The starting design is an antibody Fv that sits against a mostly helical face of a DUF6455 domain-containing protein from Rhodobacterales. All structures and binding effects here are computed, not measured.

Target: MRPLGPERDHYWLALSMAKAAGVDLQAAIDNGLFSQEKWAATVRRCRGCDWGGDCPHWLREHPEADQAPETCVNHKLFSALKAEQEAARANGSSET

Starting design: VH: EVQLVQSGAEVKKPGSSVKVSCKASGGSFSNSLISWVRQAPGQGLEWMGVIVPIFRIADYAQKFQGRVTITADESTSTAYMELSSLRSEDTAVYYCARYQFLGGEDDFEYWGQGTLVTVSS VL: NFMLTQPHSVSESPGKTVTISCTRSSGSIGNSDVQWYQQRPGSAPTTVIYRDSNRPSGVPDRFSGSIDSSSNSASLTISGLKTEDEADYYCQSFEEFSPTEVFGGGTKLTVL

Here is the predicted structure of the unmutated complex.
Amino acid sequence: MRPLGPERDHYWLALSMAKAAGVDLQAAIDNGLFSQEKWAATVRRCRGCDWGGDCPHWLREHPEADQAPETCVNHKLFSALKAEQEAARANGSSET
Amino acid sequence: EVQLVQSGAEVKKPGSSVKVSCKASGGSFSNSLISWVRQAPGQGLEWMGVIVPIFRIADYAQKFQGRVTITADESTSTAYMELSSLRSEDTAVYYCARYQFLGGEDDFEYWGQGTLVTVSS
Amino acid sequence: NFMLTQPHSVSESPGKTVTISCTRSSGSIGNSDVQWYQQRPGSAPTTVIYRDSNRPSGVPDRFSGSIDSSSNSASLTISGLKTEDEADYYCQSFEEFSPTEVFGGGTKLTVL
């Protein structure tokens, strides 16, 4: 089991990856699809990532990839949040 | 050798704004996290906020939310902190501090020399 | 949200050892890295310890940092005290999963 990386580094890497994947974390929290507890888990997974040395380079080269790479330990989470976000937008013009 | 050089002291009137600059040299600015911390006369250090220039992301202490804006210009390796609606209690020395992402042995903060902002009528 | 509590002042004679405590009010001290800064009068802070126990290049090995989970505190220990060590010392950590930095109130070290 690998030791956890620095918390400050991984907070910003995880946040930057969500942005690059096109995930609006604040909207997800506001809509009840995400929480502070789930965010803490997201950052903790990032701290244990085997790919973390290459992550900053990928982010620099792909700021608007609109999907996290499969090498990101949070790839599935960001894909799920993105899918929920897009489903809400497809419905949102229907006004309630 | 990492150096942070801040803009000079300022005297401001209540209700105005101040913008302090922090120019970095001797390292990669793009992999930097720039924090702003202030110190009122005779007081301790108070965190104001942070910017990550390459990702254009900033975050602020709740106390300053709505009054502070932190920005960066990568082409000049300079970060800025602007504080609006100044009051006398904003009189302080304002510091920038630089942290290098994934810096290995350089995994600690370097501090600028500080900028005294005096708010008086 | 938590506070870091430091003694307001400590004093000790040249050549002796002093320890400055930094106690975290809630949550574990071990959850977030602890930094220590030295600030001499009229000067900017400088890092003397980062990530709990590491020294930047140029910081004498008589400066050391440690974590004590049983008292939920960090400590800065300065051995072989010199008059040049007289300064204010701040511990700093950050909120879990947030960039928010939390500073201790500072400790004035007097070398008598």
């Amino acid at each position: 089991m690998r030791p956890l990386g620095p918390e400050r580094d991984h907070y910003w890497l995880a946040l930057s990856m969500a942005k690059a994947a096109g995930v609006d974390l604040q909207a997800a929290i506001d809509n009840g699809l995400f929480s502070q507890e789930k965010w803490a888990a997201t950052v903790r997974r990032c701290r244990g990532c085997d790919w973390g040395g290459d992550c900053p380079h990928w982010l620099r080269e792909h700021p608007e990839a609109d999907q996290a790479p499969e090498t990101c330990v949070n790839h599935k989470l960001f894909s799920a949040l993105k899918a929920e976000q897009e489903a809400a937008r497809a419905n949102g013009s229907s006004e309630t | 050798e990492v150096q942070l050089v801040q803009s000079g002291a300022e005297v401001k009137k209540p209700g105005s704004s101040v913008k302090v600059s922090c120019k970095a040299s001797g390292g990669s600015f793009s992999n930097s996290l720039i924090s702003w911390v202030r110190q009122a006369p005779g007081q301790g250090l108070e965190w104001m906020g942070v910017i990550v220039p390459i990702f254009r992301i900033a975050d602020y202490a709740q106390k300053f939310q709505g009054r502070v804006t932190i920005t960066a210009d990568e082409s000049t390796s300079t970060a800025y902190m602007e504080l609006s609606s100044l009051r006398s209690e904003d009189t302080a020395v304002y510091y920038c501090a630089r942290y290098q992402f994934l810096g290995g042995e350089d995994d600690f903060e370097y501090w600028g020399q500080g900028t005294l902002v005096t708010v008086s009528s | 949200n938590f506070m870091l509590t430091q003694p307001h002042s400590v004093s000790e004679s040249p050549g002796k050892t002093v320890t400055i405590s930094c106690t975290r009010s809630s949550g574990s001290i071990g959850n977030s890295d602890v930094q220590w800064y030295q600030q001499r009068p009229g000067s900017a802070p400088t890092t003397v310890i980062y990530r709990d126990s590491n020294r930047p290049s140029g910081v004498p090995d008589r400066f050391s940092g440690s974590i004590d989970s049983s008292s939920n505190s960090a400590s800065l220990t300065i051995s072989g005290l010199k008059t040049e060590d007289e300064a204010d010392y701040y511990c700093q950590s950050f909120e879990e999963f947030s960039p928010t930095e939390v500073f201790g109130g500072g400790t004035k070290l007097t070398v008598l």

Numbering is sequential along each chain, not by an antibody scheme. Mutations are always the antibody's; other residues without a chain label are the target's.

Heavy-chain Leu33, Val50, Val52 and Ile57 surround Trp12, with light-chain Pro99 alongside. The heavy-chain CDR3 loop meets Arg8 and Asp9, while the light-chain CDR3 reaches Glu7, Ala40 and Val43. Each variant is compared with its parent, the best design so far.

## Variant 1

Problem: Heavy-chain Ser30 has no steady target contact, and heavy-chain Asp59 grazes Tyr11. What does Ser30Tyr+Asp59Gly do?

Solution: It ranks about the same, so the parent stays. Neither new residue engages the target, suggesting that these positions contribute little here.

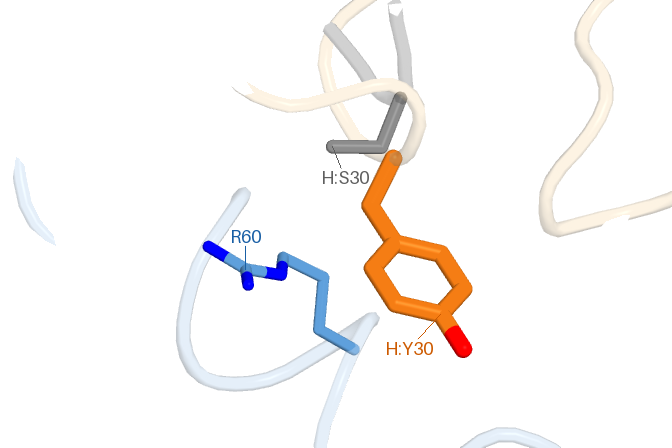
Heavy-chain Ser30Tyr near Arg60, with the old side chain gray, the new one orange and the target blue. Here and below, any dashes link polar atoms that lie close in one sampled model; the text follows the consensus of the predictions, so the two can differ.

## Variant 2

Problem: Heavy-chain Val52 rests on Trp12. Heavy-chain Phe55 touches Ser16 and Leu59, and its backbone hydrogen-bonds to Lys19. How does Val52Leu+Phe55Gln fare?

Solution: Predicted affinity rises sharply, and this becomes the parent. Leucine keeps Trp12, glutamine keeps Ser16 and Lys19, and light-chain Arg51 gains a salt bridge to Asp9. The longer leucine may fit Trp12 more snugly, and glutamine may suit its polar neighbors, but their contributions cannot be separated.

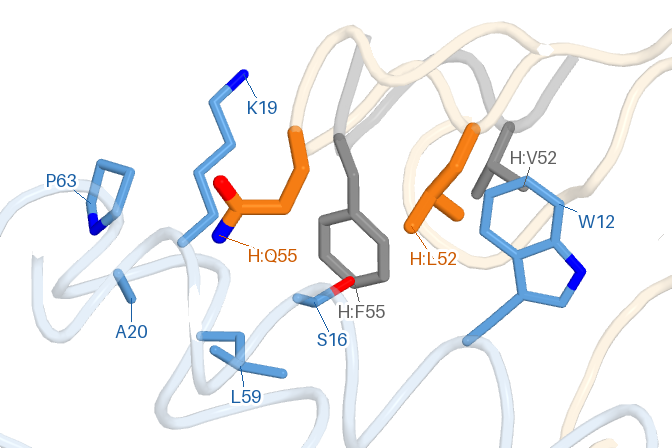
Heavy-chain Val52Leu+Phe55Gln with Trp12, Ser16, Lys19 and Leu59.

## Variant 3

Problem: Heavy-chain Leu102 lies against Leu13 and Pro56, and heavy-chain Glu109 salt-bridges Arg8. What follows from Leu102Thr+Glu109Trp?

Solution: It ranks far lower. No reliable pose emerges to explain why, though tryptophan cannot replace the charge that paired with Arg8.

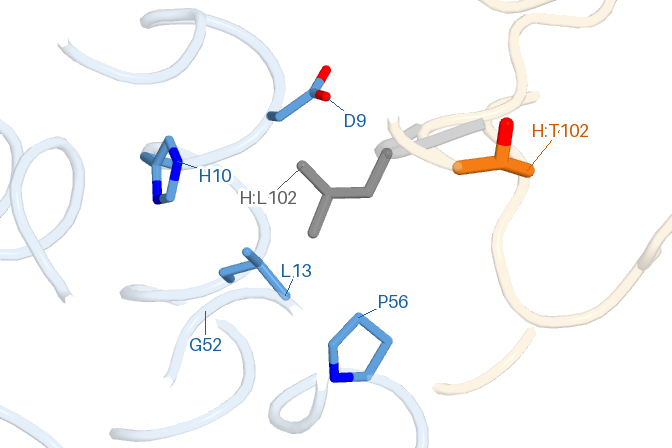
Heavy-chain Leu102Thr, overlaid on the parent's pose, near Leu13 and Pro56.

## Variant 4

Problem: Heavy-chain Leu33 touches Trp12, and light-chain Glu101 salt-bridges Arg8. What about Leu33Phe+Glu101Trp?

Solution: The pair is predicted to impair binding greatly. Phenylalanine still meets Trp12, but the new tryptophan finds no steady partner. Losing the salt bridge is a plausible cause, as is extra bulk beside Trp12.

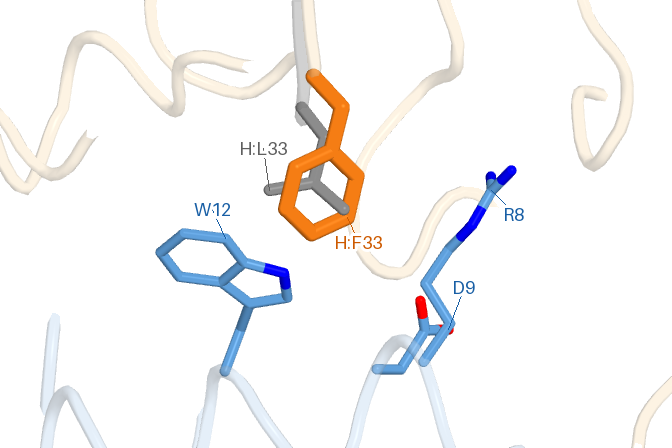
Heavy-chain Leu33Phe with Arg8, Asp9 and Trp12.

## Variant 5

Problem: Light-chain Glu95 grazes Glu7. Light-chain Phe97 touches Glu7, Ala40, Val43 and Arg44, its backbone hydrogen-bonding to Glu7 and Trp39. How does Glu95Asn+Phe97His compare?

Solution: Predicted affinity is essentially unchanged, and the parent stays. Asparagine makes no steady contact, and histidine only brushes Gln36. New hydrogen bonds elsewhere, to Glu7 and the Pro63 backbone, may compensate.

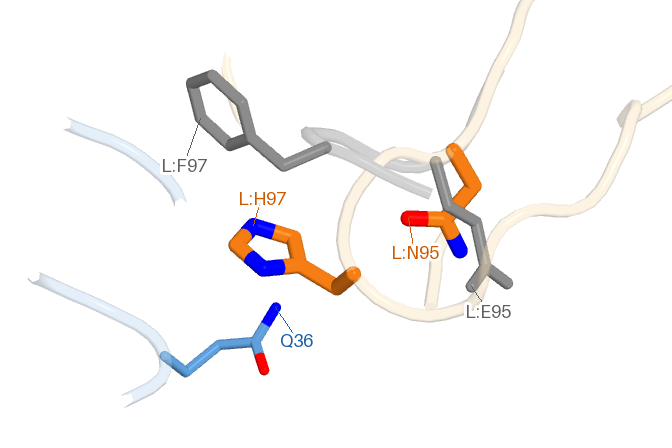
Light-chain Glu95Asn+Phe97His near Gln36, with the parent overlaid on the variant's pose.

## Variant 6

Problem: Heavy-chain Ile54 leans on Arg60, while heavy-chain Gln55 contacts Ser16 and Lys19. What does Ile54Leu+Gln55Leu do?

Solution: It ranks worse. The pose changes, bringing heavy-chain Leu54 to Leu15 and Gln26, and heavy-chain Leu55 to Leu25, Gln26, Ile29 and Trp39. The more hydrophobic loop may prefer a different patch.

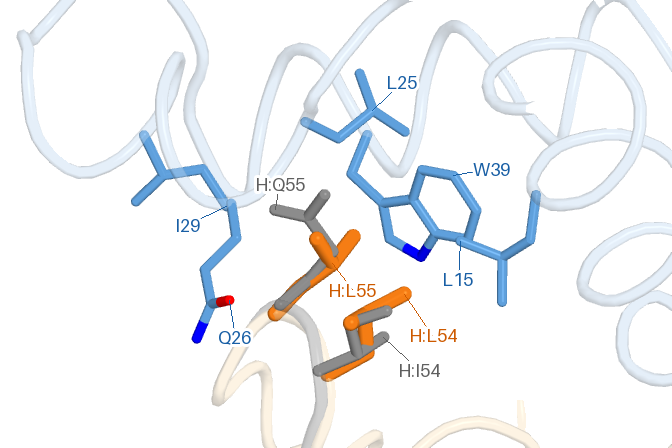
Heavy-chain Ile54Leu+Gln55Leu near Leu15, Gln26 and Trp39, with the parent overlaid on the variant's pose.

## Variant 7

Problem: Heavy-chain Leu33 meets Trp12, and heavy-chain Phe101 covers Asp9 and Leu13. Where does Leu33Phe+Phe101Arg rank?

Solution: Far lower, with no dependable pose. Although arginine could in principle pair with Asp9, its charge may be poorly accommodated beside Leu13.

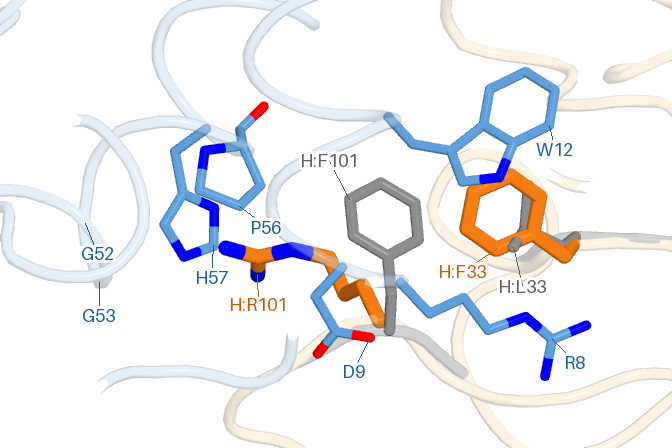
Heavy-chain Leu33Phe+Phe101Arg, overlaid on the parent's pose, near Asp9, Trp12 and Pro56.

## Variant 8

Problem: Heavy-chain Leu52 sits against Trp12, and light-chain Glu95 skims Glu7. What happens with Leu52Phe+Glu95Ser?

Solution: Predicted affinity falls. Phenylalanine touches Trp12 and Ser16, serine has no steady partner, and light-chain Phe97 loses Glu7 and Ala40. Since variant 5 tolerated similar light-chain losses, an oversized ring at heavy-chain 52 is the likelier cause.

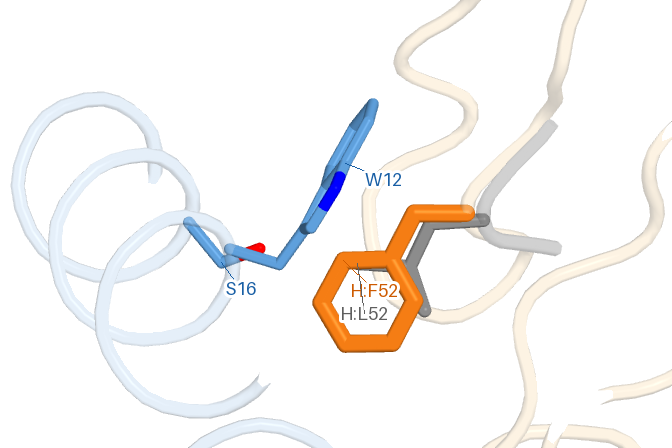
Heavy-chain Leu52Phe with Trp12 and Ser16.

## Variant 9

Problem: With heavy-chain Leu33 on Trp12 and heavy-chain Phe101 on Asp9 and Leu13, how does Leu33Phe+Phe101Ile fare?

Solution: It ranks lower. Both positions keep their partners and the new ring adds Arg8, but light-chain Arg51 loses its salt bridge. Comparison with variant 7 suggests that heavy-chain 101 tolerates a hydrophobic replacement better than arginine.

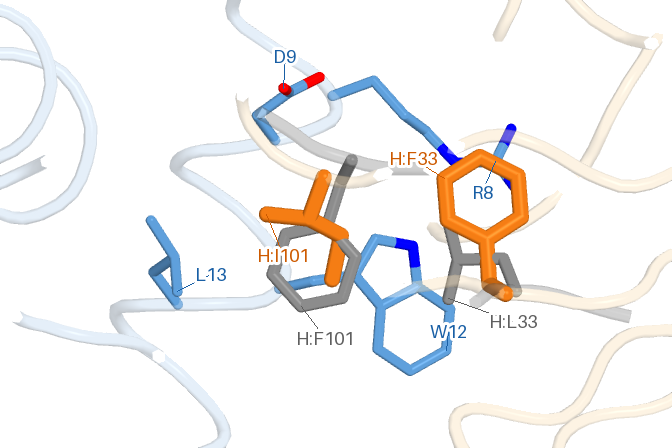
Heavy-chain Leu33Phe+Phe101Ile with Arg8, Asp9, Trp12 and Leu13.

## Variant 10

Problem: Heavy-chain Leu102 touches Leu13 and Pro56, and heavy-chain Glu109 pairs with Arg8. What does Leu102Asn+Glu109Thr do?

Solution: It is predicted to impair binding. Asparagine makes no steady contact, and threonine scarcely reaches Arg8. The lost packing and salt bridge probably outweigh hydrogen bonds gained elsewhere.

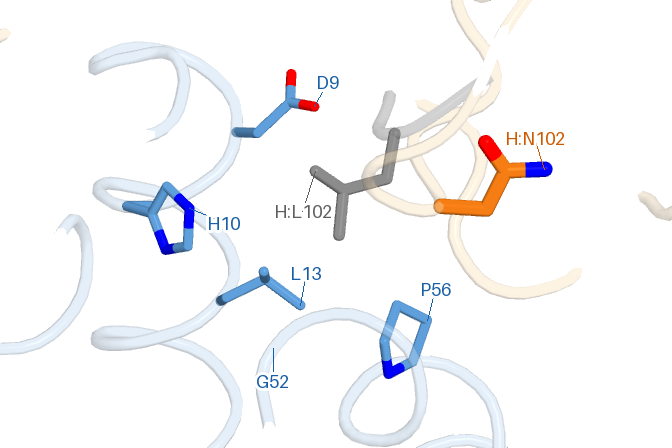
Heavy-chain Leu102Asn near Asp9, Leu13 and Pro56.

## Variant 11

Problem: Heavy-chain Ile54 contacts Arg60, and heavy-chain Gln55 meets Ser16 and Lys19. What about Ile54Leu+Gln55Phe?

Solution: This variant ranks worse. Leucine keeps Arg60 and phenylalanine touches Ser16 and Leu59, but the Lys19 hydrogen bond and the light-chain Arg51 salt bridge disappear. Those polar losses may explain the drop.

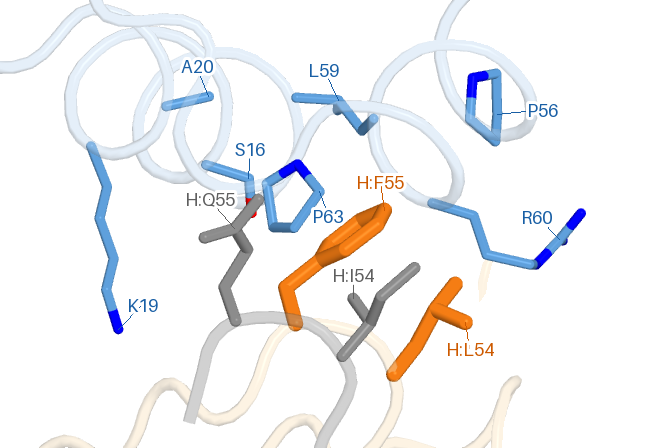
Heavy-chain Ile54Leu+Gln55Phe with Ser16, Lys19, Leu59 and Arg60.

## Variant 12

Problem: Heavy-chain Leu102 rests against Leu13 and Pro56, and light-chain Phe94 against Arg8. How does Leu102Asp+Phe94His compare?

Solution: It is predicted to improve binding and becomes the parent. Aspartate salt-bridges Arg60, while histidine keeps Arg8 and hydrogen-bonds to Glu7. Heavy-chain Asn31 and Gln55 gain hydrogen bonds to the backbones of Pro56 and Pro63, respectively. Both mutations plausibly suit their charged neighbors, though neither is tested alone.

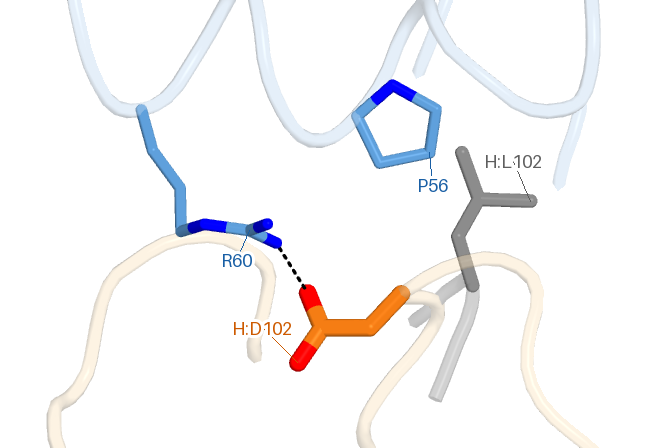
Heavy-chain Leu102Asp near Pro56 and Arg60, with the earlier binder overlaid on the variant's pose.

## Variant 13

Problem: Heavy-chain Leu33 touches Trp12, and heavy-chain Gln55 now engages Ser16, Lys19 and Pro63. What follows from Leu33Ile+Gln55Phe?

Solution: Predicted affinity falls. Isoleucine keeps Trp12, while phenylalanine lies against Ser16, Lys19, Ala20 and Pro63 without the former hydrogen bonds. Packing may be a poor substitute for them.

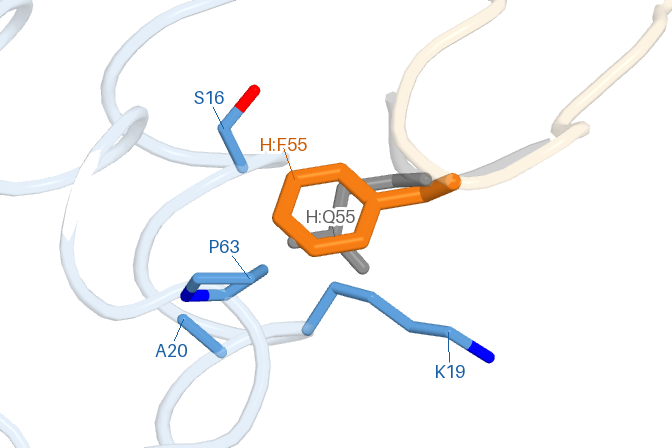
Heavy-chain Gln55Phe with Ser16, Lys19, Ala20 and Pro63.

## Variant 14

Problem: Heavy-chain Leu52 spans Trp12 and Ser16, and heavy-chain Gln55 contacts Ser16, Lys19 and Pro63. What does Leu52Val+Gln55Phe, restoring the starting residues, do?

Solution: It ranks far worse and yields no trustworthy pose. This mirrors variant 2, suggesting that the leucine and glutamine pair still matters in this parent.

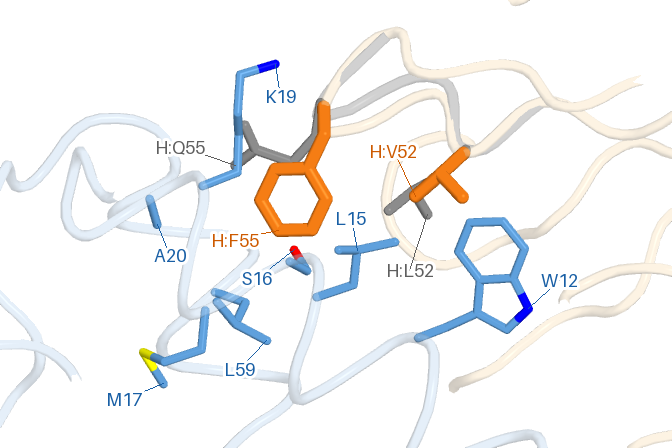
Heavy-chain Leu52Val+Gln55Phe, overlaid on the parent's pose, near Trp12, Ser16 and Lys19.

## Variant 15

Problem: Heavy-chain Asn31 touches Pro56 and hydrogen-bonds to its backbone, while heavy-chain Asp102 pairs with Arg60. How does Asn31Asp+Asp102Arg fare?

Solution: It ranks lower. Heavy-chain Asp31 takes over the Arg60 salt bridge, the new arginine rests on Pro56, and the hydrogen bonds to Pro56 and Pro63 vanish. Those losses, or positive charge near Arg60, may be responsible.

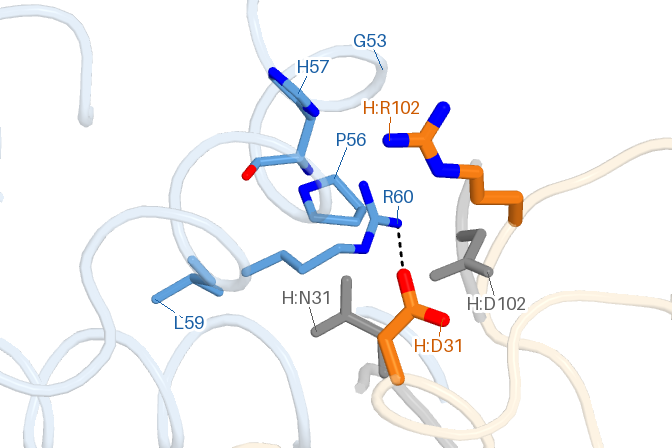
Heavy-chain Asn31Asp+Asp102Arg with Pro56, His57 and Arg60.

## Variant 16

Problem: Heavy-chain Ile54 touches Arg60 and Pro63. Heavy-chain Tyr99 lies against Arg8 and Asp9, hydrogen-bonding to the latter. What happens with Ile54Leu+Tyr99Leu?

Solution: Predicted affinity falls steeply. Heavy-chain Leu54 trades Arg60 for Leu59, and heavy-chain Leu99 only grazes Arg8 and Asp9. Losing tyrosine's reach and hydroxyl is a likely cause, although every variant containing Ile54Leu ranks lower.

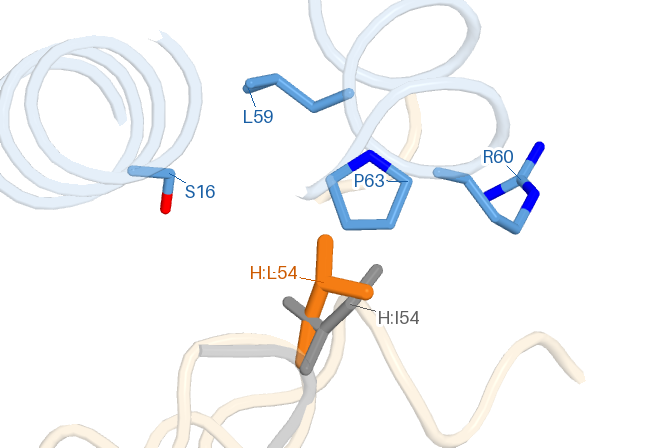
Heavy-chain Ile54Leu with Leu59, Arg60 and Pro63.

## What the target wants

Variant 12 is the best overall, carrying heavy-chain Val52Leu+Phe55Gln+Leu102Asp and light-chain Phe94His. It ranks far higher than the start, and its predicted interface is moderately confident.

Final design: VH: EVQLVQSGAEVKKPGSSVKVSCKASGGSFSNSLISWVRQAPGQGLEWMGVILPIQRIADYAQKFQGRVTITADESTSTAYMELSSLRSEDTAVYYCARYQFDGGEDDFEYWGQGTLVTVSS VL: NFMLTQPHSVSESPGKTVTISCTRSSGSIGNSDVQWYQQRPGSAPTTVIYRDSNRPSGVPDRFSGSIDSSSNSASLTISGLKTEDEADYYCQSHEEFSPTEVFGGGTKLTVL

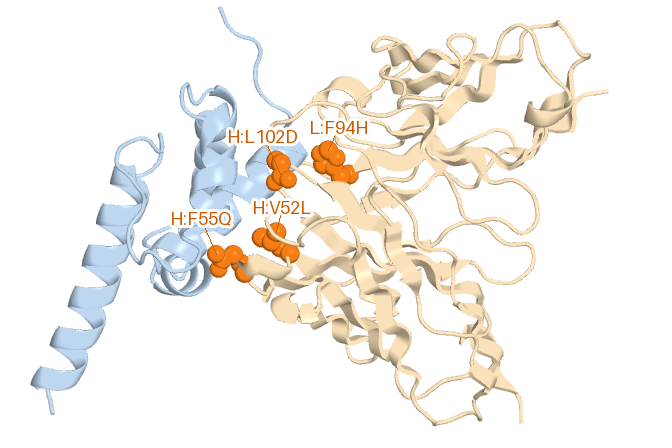
The final complex, with the target pale blue, the binder pale orange and the mutated side chains as orange spheres.

The predictions favor medium-sized aliphatic side chains around Trp12, namely heavy-chain Leu33, Val50 and Leu52, with heavy-chain Phe101 extending the packing to Leu13. Around that core they favor matched polar partners: heavy-chain Gln55 for Lys19 and Pro63, heavy-chain Asp102 for Arg60, and light-chain His94 for Glu7. Asp9 is served by heavy-chain Tyr99 and light-chain Arg51, and Arg8 by heavy-chain Glu109 and light-chain Glu101.

They disfavor phenylalanine at heavy-chain 33 or 52, leucine at heavy-chain 54 or 99, hydrophobic residues at heavy-chain 55, arginine at heavy-chain 101 or 102, and removal of the acidic partners of Arg8. Because the mutations come in pairs, these single-position preferences remain inferences.